Biochemist: The target is bifunctional dihydrofolate reductase-thymidylate synthase from Saprolegniaceae, possibly just one domain of it.

Target sequence: MQVYIIAACARNRVIGINGTLPWSIPLDWKYFLDKTQGRTSIMGRVSAVEYPTNEHRPVIVISRSWQAAGKTAPHTEVATSYSHALELAAARNLPEVWICGGASIYEESLASAHKLFITRVELDVKGDTYFPEWHDHFDVLESREEHDENGTRFAFEVWTKSKPPIV

Starting minibinder: SELTPEALMMMLMNLMFLIMDMMESGEASEEEIEKYMKQLMKMAPALEGGDQEAFMEAKEELMFEMRRKFPRDFRN

Structure prediction before any mutation:
């Protein structure tokens, strides 16, 4: 099973301030939706509120509180941890899964993931939430596509590992 | 569109679960919970009426207030 991380960050690795993004890039949102189309995604409970879950976009939500309370919904499974989420995905024989955050889930997934799909936004912004430093885990730049949308410069990057992921 | 009636229903259900968590854990005051529930009540009529724009607007108003409580859990 392949494990892919998808995220967007500023030059200083900011991904948020007070629960918001300091940018809006419609092309990046489309890229995210296109990459996750027809795939299972792993995310936290807050991300699940923002994600368009349906029969073609099933979700594994990582939440101990939701699992303990027996909270369930169509096309949604609940895991108690990142490792439990990977076990649920493996039990379904999924060929790949997409890690969609937040910050703590990004941190936990670096060692086990096969590829990092990261949008590099060419901004230096103040933030309180960061994408983890990843170059010790993802040391091979596979591709980079540069874009400019409404004066905001960014690039879609795909990173891989020279060493096998830690499973 | 990715915002099908099913996707909107799932967003509503997940948002109800999040508010219930905050109430049970004490992460939000009774006054804050009442405010969140009042905003949530705007979403259900919009969903039943098929008004995707009204649904998303009401959701964003509610999430604007709630995001500050979960700075590390938020993703866009």
């Amino acid at each position: 099973m392949q494990v892919y991380i998808i995220a967007a960050c500023a030059r200083n690795r900011v991904i948020g301030i007070n629960g918001t993004l300091p940018w809006s890039i419609p092309l990046d949102w489309k890229y995210f939706l296109d990459k996750t189309q027809g795939r299972t995604s792993i995310m936290g409970r807050v991300s699940a509120v923002e994600y368009p879950t349906n029969e073609h976009r099933p979700v594994i939500v990582i939440s101990r509180s939701w699992q303990a309370a027996g909270k369930t919904a169509p096309h949604t499974e609940v895991a108690t941890s990142y490792s439990h989420a990977l076990e649920l995905a493996a039990a379904r024989n999924l060929p790949e899964v997409w890690i969609c955050g937040g910050a703590s889930i990004y941190e936990e997934s670096l060692a086990s993931a096969h590829k990092l799909f990261i949008t590099r936004v060419e901004l230096d912004v103040k933030g309180d939430t960061y994408f983890p430093e990843w170059h010790d885990h993802f040391d091979v730049l596979e591709s980079r596509e540069e874009h400019d949308e409404n004066g905001t410069r960014f690039a879609f990057e795909v990173w891989t590992k020279s060493k096998p992921p830690i499973v | 569109s990715e915002l099908t009636p099913e996707a909107l229903m799932m967003m509503l259900m997940n948002l109800m679960f999040l508010i219930m968590d905050m109430m049970e854990s004490g992460e939000a005051s009774e006054e804050e919970i009442e405010k969140y529930m009042k905003q949530l009540m705007k979403m259900a009529p919009a969903l039943e009426g098929g008004d995707q724009e009204a649904f998303m607007e009401a959701k964003e108003e509610l999430m604007f207030e709630m995001r500050r409580k979960f700075p590390r859990d938020f993703r866009n």

Where does the binder sit?

Structural biologist: Its first helix lies across the target's Val49, Pro52 and Trp66, its third helix faces target Glu50, and its tail reaches toward target Leu21 and Phe32. All structures and outcomes here are computed predictions, not laboratory measurements.

Biochemist: What does M10V/F17D/F74M do to the binder?

Structural biologist: Binder Met10 rests on target Thr53, Ala73 and Pro74, Phe17 on target Trp66 and Lys71, and Phe74 on target Gly19, Thr20 and Val46. The candidate is predicted to be severely damaging, with no reliable pose. Losing nonpolar cover along the first helix may contribute.

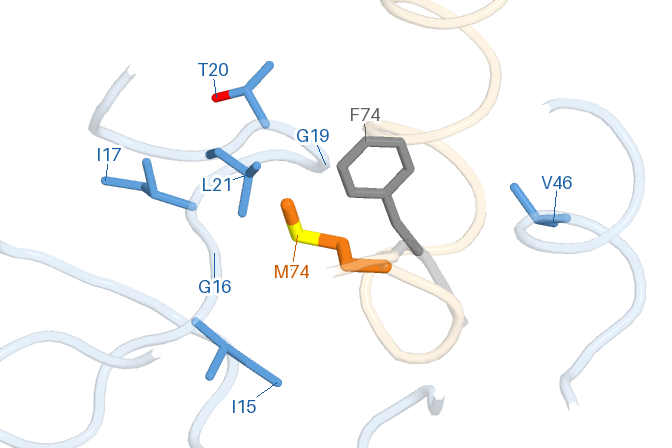
F74M near target Gly19, Thr20 and Val46, with the old side chain gray, the new one orange and target residues blue. Only one of the repeated predictions is pictured each time, with dashes for its possible hydrogen bonds; the text goes by what most predictions agree on, which may be fewer bonds.

Biochemist: And N14D/L18M/R67A?

Structural biologist: Binder Asn14 hydrogen-bonds to the target's Ala48 backbone, Leu18 touches target Arg45, and Arg67 pairs with target Glu50. Heavy damage is predicted, and placement becomes uncertain. Aspartate cannot donate a hydrogen bond as asparagine does, and alanine forms no salt bridge; either could matter.

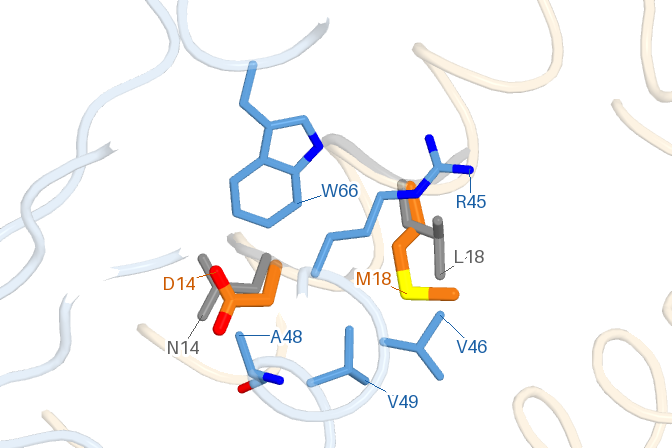
N14D/L18M near target Arg45, Ala48 and Trp66.

Biochemist: What about E2L/F70Y/F74Y?

Structural biologist: Binder Glu2 pairs with target Arg57, and both phenylalanines touch target Val46. This is predicted to be very damaging. No clear pose emerges, so contacts cannot explain why.

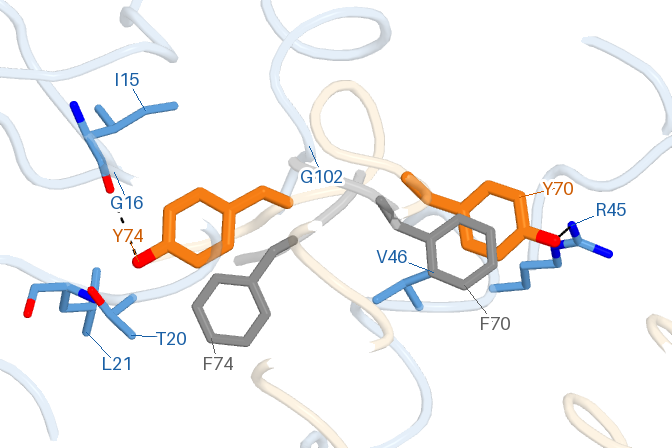
F70Y/F74Y near target Thr20, Leu21 and Val46.

Biochemist: How does M10R/L15I/R75K fare?

Structural biologist: Binder Met10 covers target Pro74, Leu15 meets target Val49, and Arg75 lies against target Phe32 and Cys100. The prediction is strongly damaging, without a dependable pose. A charge at the packed position 10 is one suspect.

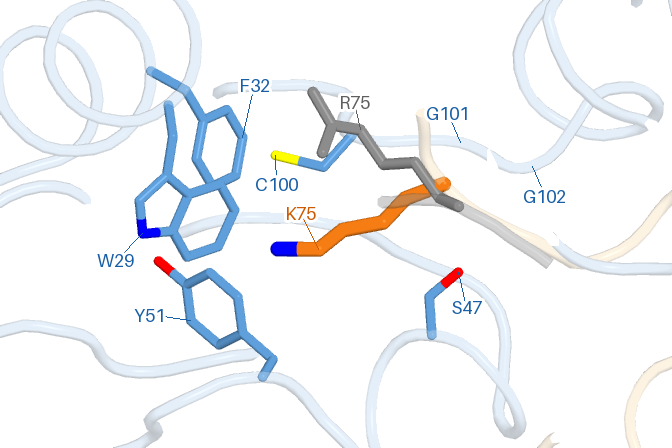
R75K near target Phe32 and Cys100.

Biochemist: And E2T/D21T/F70K?

Structural biologist: Binder Asp21 pairs with target Arg45 and Lys71 and hydrogen-bonds to target Ser65 and Trp66; Glu2 and Phe70 meet target Arg57 and Val46, respectively. These mutations are predicted to be highly damaging. The pose is unresolved, perhaps because acids facing positive target residues are removed.

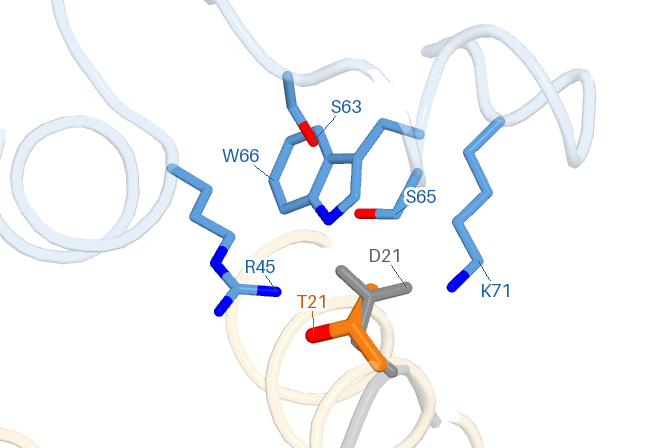
D21T near target Arg45, Ser65, Trp66 and Lys71.

Biochemist: What happens with E2R/E24D/N76Y?

Structural biologist: Binder Glu2 bridges to target Arg57, Glu24 has no steady partner, and Asn76 touches target Leu21. The candidate is predicted to be damaging. Tyr76 reaches target Ala8 and Phe32 and hydrogen-bonds to target Asp28, but Arg2 holds no lasting contact. The lost salt bridge may outweigh the gains.

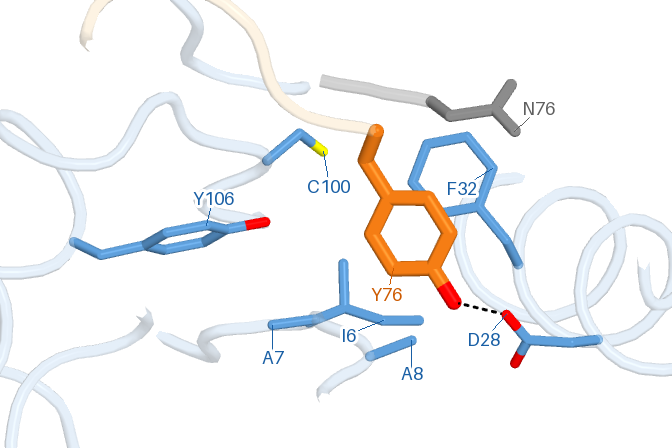
N76Y near target Ala8, Asp28 and Phe32.

Biochemist: And N14D/L18R/E24M?

Structural biologist: Binder Asn14 sits among target Ala48, Val49 and Trp66, Leu18 lies on target Arg45, and Glu24 is unengaged. Predicted to be severely damaging, this set leaves no trustworthy pose. Arg18 might repel the target's Arg45.

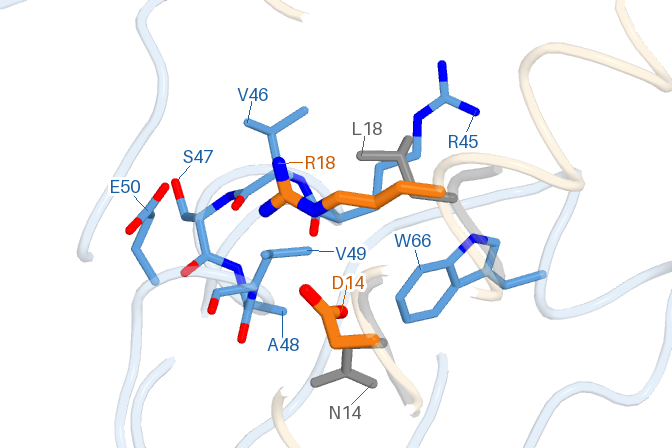
N14D/L18R near target Arg45, Ala48 and Val49.

Biochemist: What of D21F/F74S/N76M?

Structural biologist: Binder Asp21 has its polar network around target Arg45, while Phe74 and Asn76 touch target Val46 and Leu21, respectively. The predicted damage is large, and the binder finds no definite position. Phenylalanine cannot reproduce that network, which plausibly contributes.

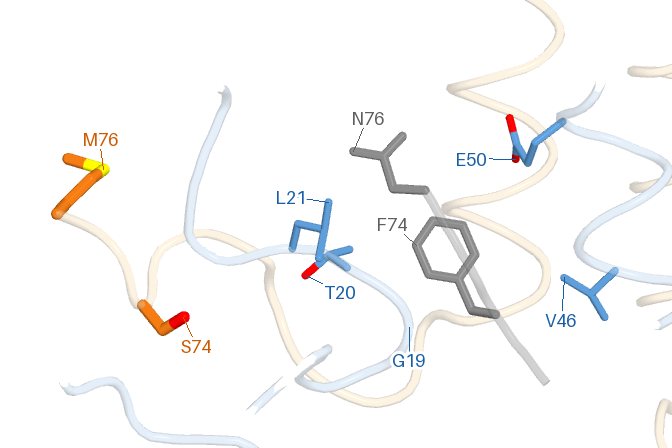
F74S/N76M near target Thr20, Leu21 and Val46.

Biochemist: And E2D/L18N/R67D?

Structural biologist: Binder Glu2, Leu18 and Arg67 meet target Arg57, Arg45 and Glu50, respectively. This is predicted to be very damaging, with no credible pose. Asp67 could turn attraction to target Glu50 into repulsion.

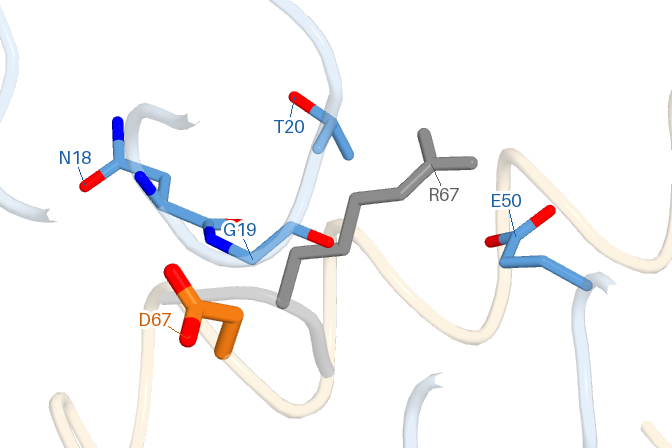
R67D near target Gly19 and Glu50.

Biochemist: How about D21H/M63F/R75L?

Structural biologist: Binder Asp21 pairs with target Arg45, Met63 covers target Val49, and Arg75 touches target Phe32. Severe damage is predicted, leaving the arrangement unclear. Removing the acid at 21 is again a possible cause, though it is not isolated.

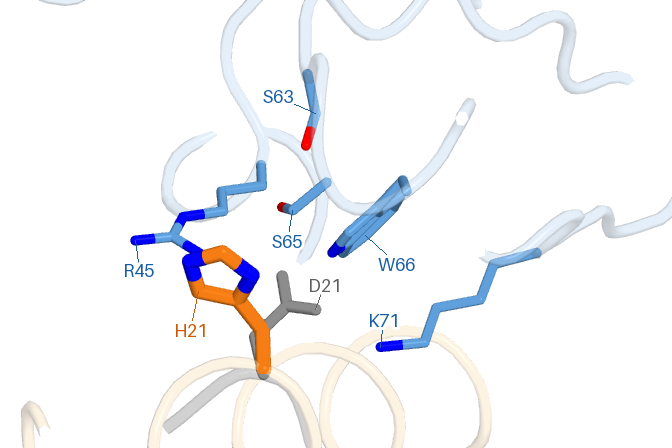
D21H near target Arg45, Ser65 and Lys71.

Biochemist: And F17W/R72M/F74N?

Structural biologist: Binder Phe17 lies on target Trp66, Arg72 pairs with target Glu107, and Phe74 covers target Val46. The combination is predicted to be damaging. Trp17 adds target Ala73 and Met72 makes a backbone hydrogen bond with target Thr129, but Asn74 only grazes the target and binder Met20 leaves target Lys71. Reduced packing and the missing salt bridge may be responsible.

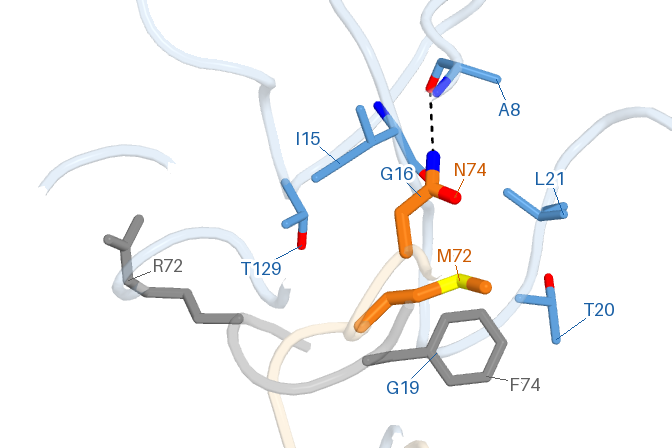
R72M/F74N near target Ile15, Leu21 and Thr129.

Biochemist: What does M20D/K59E/F74S do?

Structural biologist: Binder Met20 touches target Lys71, Lys59 pairs with target Glu50, and Phe74 meets target Val46. It is predicted to be strongly damaging, with no settled pose. An acid facing target Glu50 is a plausible culprit.

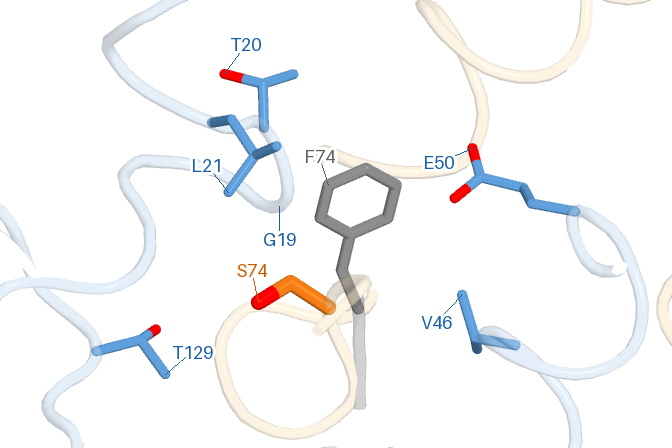
F74S near target Gly19, Thr20 and Val46.

Biochemist: And E24K/R67L/P71S?

Structural biologist: Binder Glu24 lacks a partner, Arg67 bridges to target Glu50, and the Pro71 backbone hydrogen-bonds to target Thr129. The prediction is heavily damaging and the placement unreliable, possibly because leucine cannot keep the salt bridge.

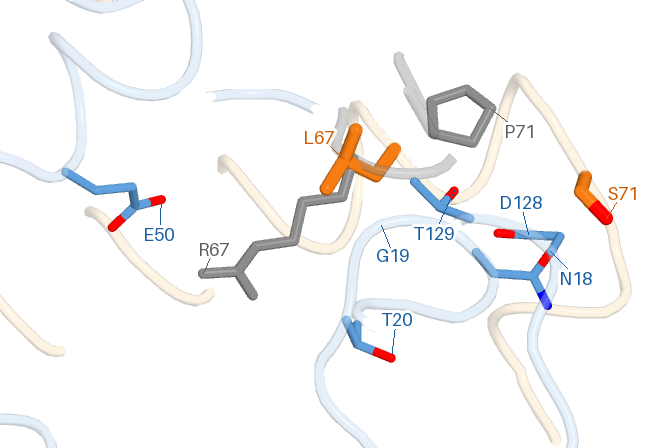
R67L/P71S near target Glu50 and Thr129.

Biochemist: What about L18A/R67Y/N76T?

Structural biologist: Binder Leu18, Arg67 and Asn76 contact target Arg45, Glu50 and Leu21, respectively. This candidate is predicted to be highly damaging, so the start remains the best design so far. Without a firm pose, lost packing at 18 and lost charge at 67 are only guesses.

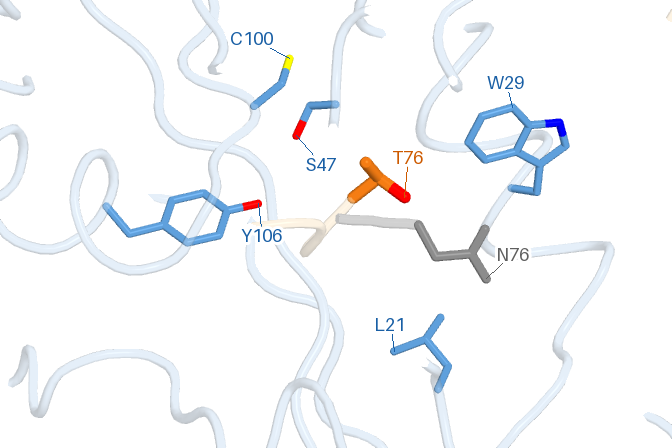
N76T near target Leu21 and Ser47.

Biochemist: And S1M/E24R/N76D?

Structural biologist: Binder Ser1 and Glu24 have no steady contacts, and Asn76 touches target Leu21. This is predicted to be strongly advantageous and becomes the best design so far. The pose shifts, and Asp76 nestles against target Gly44, Val46 and Gly102. It hydrogen-bonds to the target's backbone at Arg45, Val46, Ser47 and Gly102 and to the Ser47 side chain, while its own backbone engages target Ser104.

Backbone NH groups at the start of a helix suit a carboxylate, which may explain the gain. However, binder Met1 and Leu3 also gain target Leu33 and Pro52, respectively, Arg24 brushes target Ala69, and binder Glu60 is no longer close to target Glu50, so no single mutation can claim the credit.

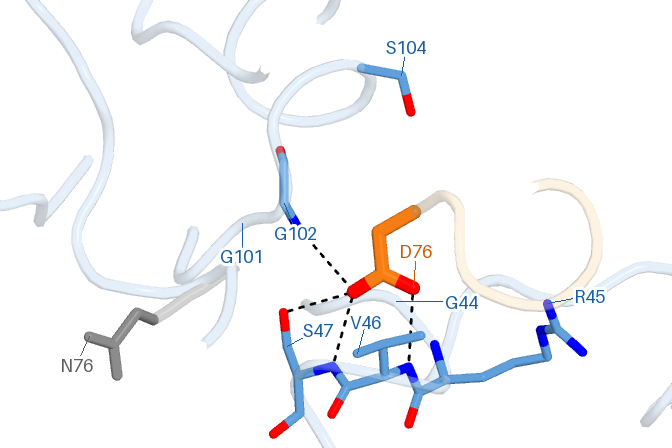
N76D near target Gly44, Arg45, Val46, Ser47 and Ser104.

Biochemist: On that design, what does A7S/D73M/F74M do?

Structural biologist: Binder Ala7 touches target Pro52, the Asp73 backbone bonds to target Arg45, and Phe74 rests on target Val46. The mutations are predicted to be advantageous and are carried forward. Ser7 keeps its packing and adds hydrogen bonds to target Asn54 and the backbone of target Pro52 and Thr53. Met73 retains the backbone bond, while Met74 only skims target Val46. The new hydroxyl is the likeliest contributor, though it never appears alone.

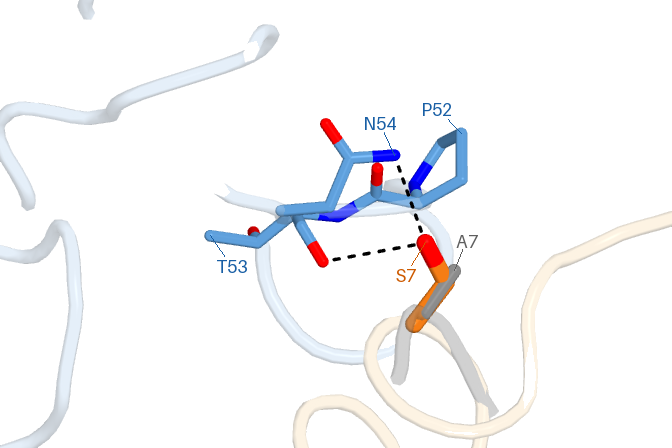
A7S near target Pro52, Thr53 and Asn54.

Biochemist: And N14R/M20F/M73A?

Structural biologist: Binder Asn14 bonds to the target's Ala48 backbone, Met20 grazes target Lys71, and the Met73 backbone holds target Arg45. Against the best design so far, this is predicted to be severely damaging. Those contacts persist, and Arg14 adds hydrogen bonds to target Thr53 and Thr76, but binder Ser7 loses its bond to target Asn54. Arginine's bulk may disturb that region, though the contacts hardly explain so large a drop.

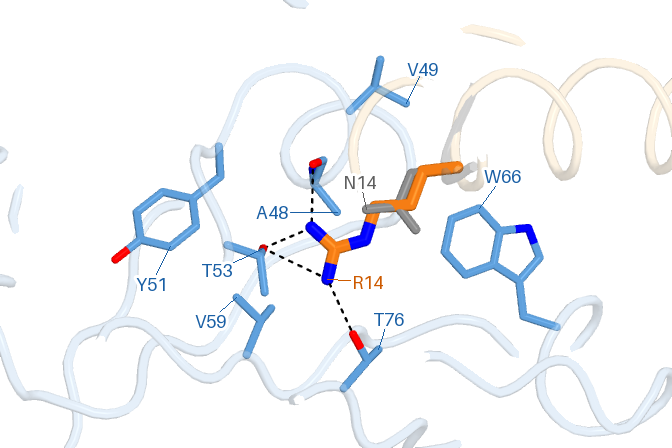
N14R near target Ala48, Thr53, Trp66 and Thr76.

Biochemist: What about N14I/F17Y/R24E?

Structural biologist: Binder Asn14 bonds to target Ala48, Phe17 lies on target Trp66 and Lys71, and Arg24 sits near that lysine's like charge. The set is predicted to be damaging. Tyr17 bonds to the target's Thr72 backbone and Glu24 pairs with target Lys71, but Ile14 packs without a hydrogen bond and binder Asp21 loses target Ser65. Those losses may outweigh the additions.

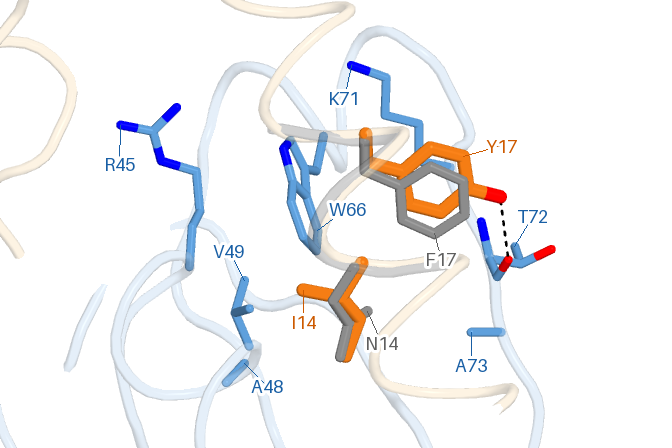
N14I/F17Y near target Ala48, Trp66, Lys71 and Thr72.

Biochemist: Which design is best overall?

Structural biologist: The one carrying S1M/A7S/E24R/D73M/F74M/N76D, predicted to be far better than the start, with a confidently modelled interface.

Final sequence: MELTPESLMMMLMNLMFLIMDMMRSGEASEEEIEKYMKQLMKMAPALEGGDQEAFMEAKEELMFEMRRKFPRMMRD

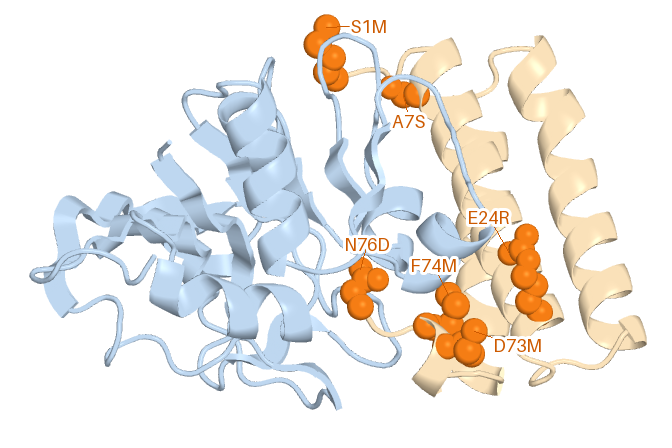
The final complex, with the target pale blue, the binder pale orange and side chains that differ from the start as orange spheres.

Biochemist: So what does this target want?

Structural biologist: The predictions favor aspartate at binder position 76, facing the target's backbone from Arg45 to Ser47, and a small hydroxyl at 7 beside target Pro52. They favor keeping binder Asn14 for the target's Ala48 backbone, Asp21 for target Arg45, Ser65 and Trp66, and positive side chains at 59 and 67 for target Glu50. Nonpolar binder residues at 10, 11, 13, 15, 17, 18 and 63 cover the surface around target Val49, Pro52, Trp66 and Pro74, whereas 74 need not be aromatic in the final pose.

They disfavor candidates that replace binder Asn14 or Asp21, put acids opposite target Glu50, or add charge at binder positions 10, 17 or 18. Because the mutations come in groups, each of these preferences remains an inference.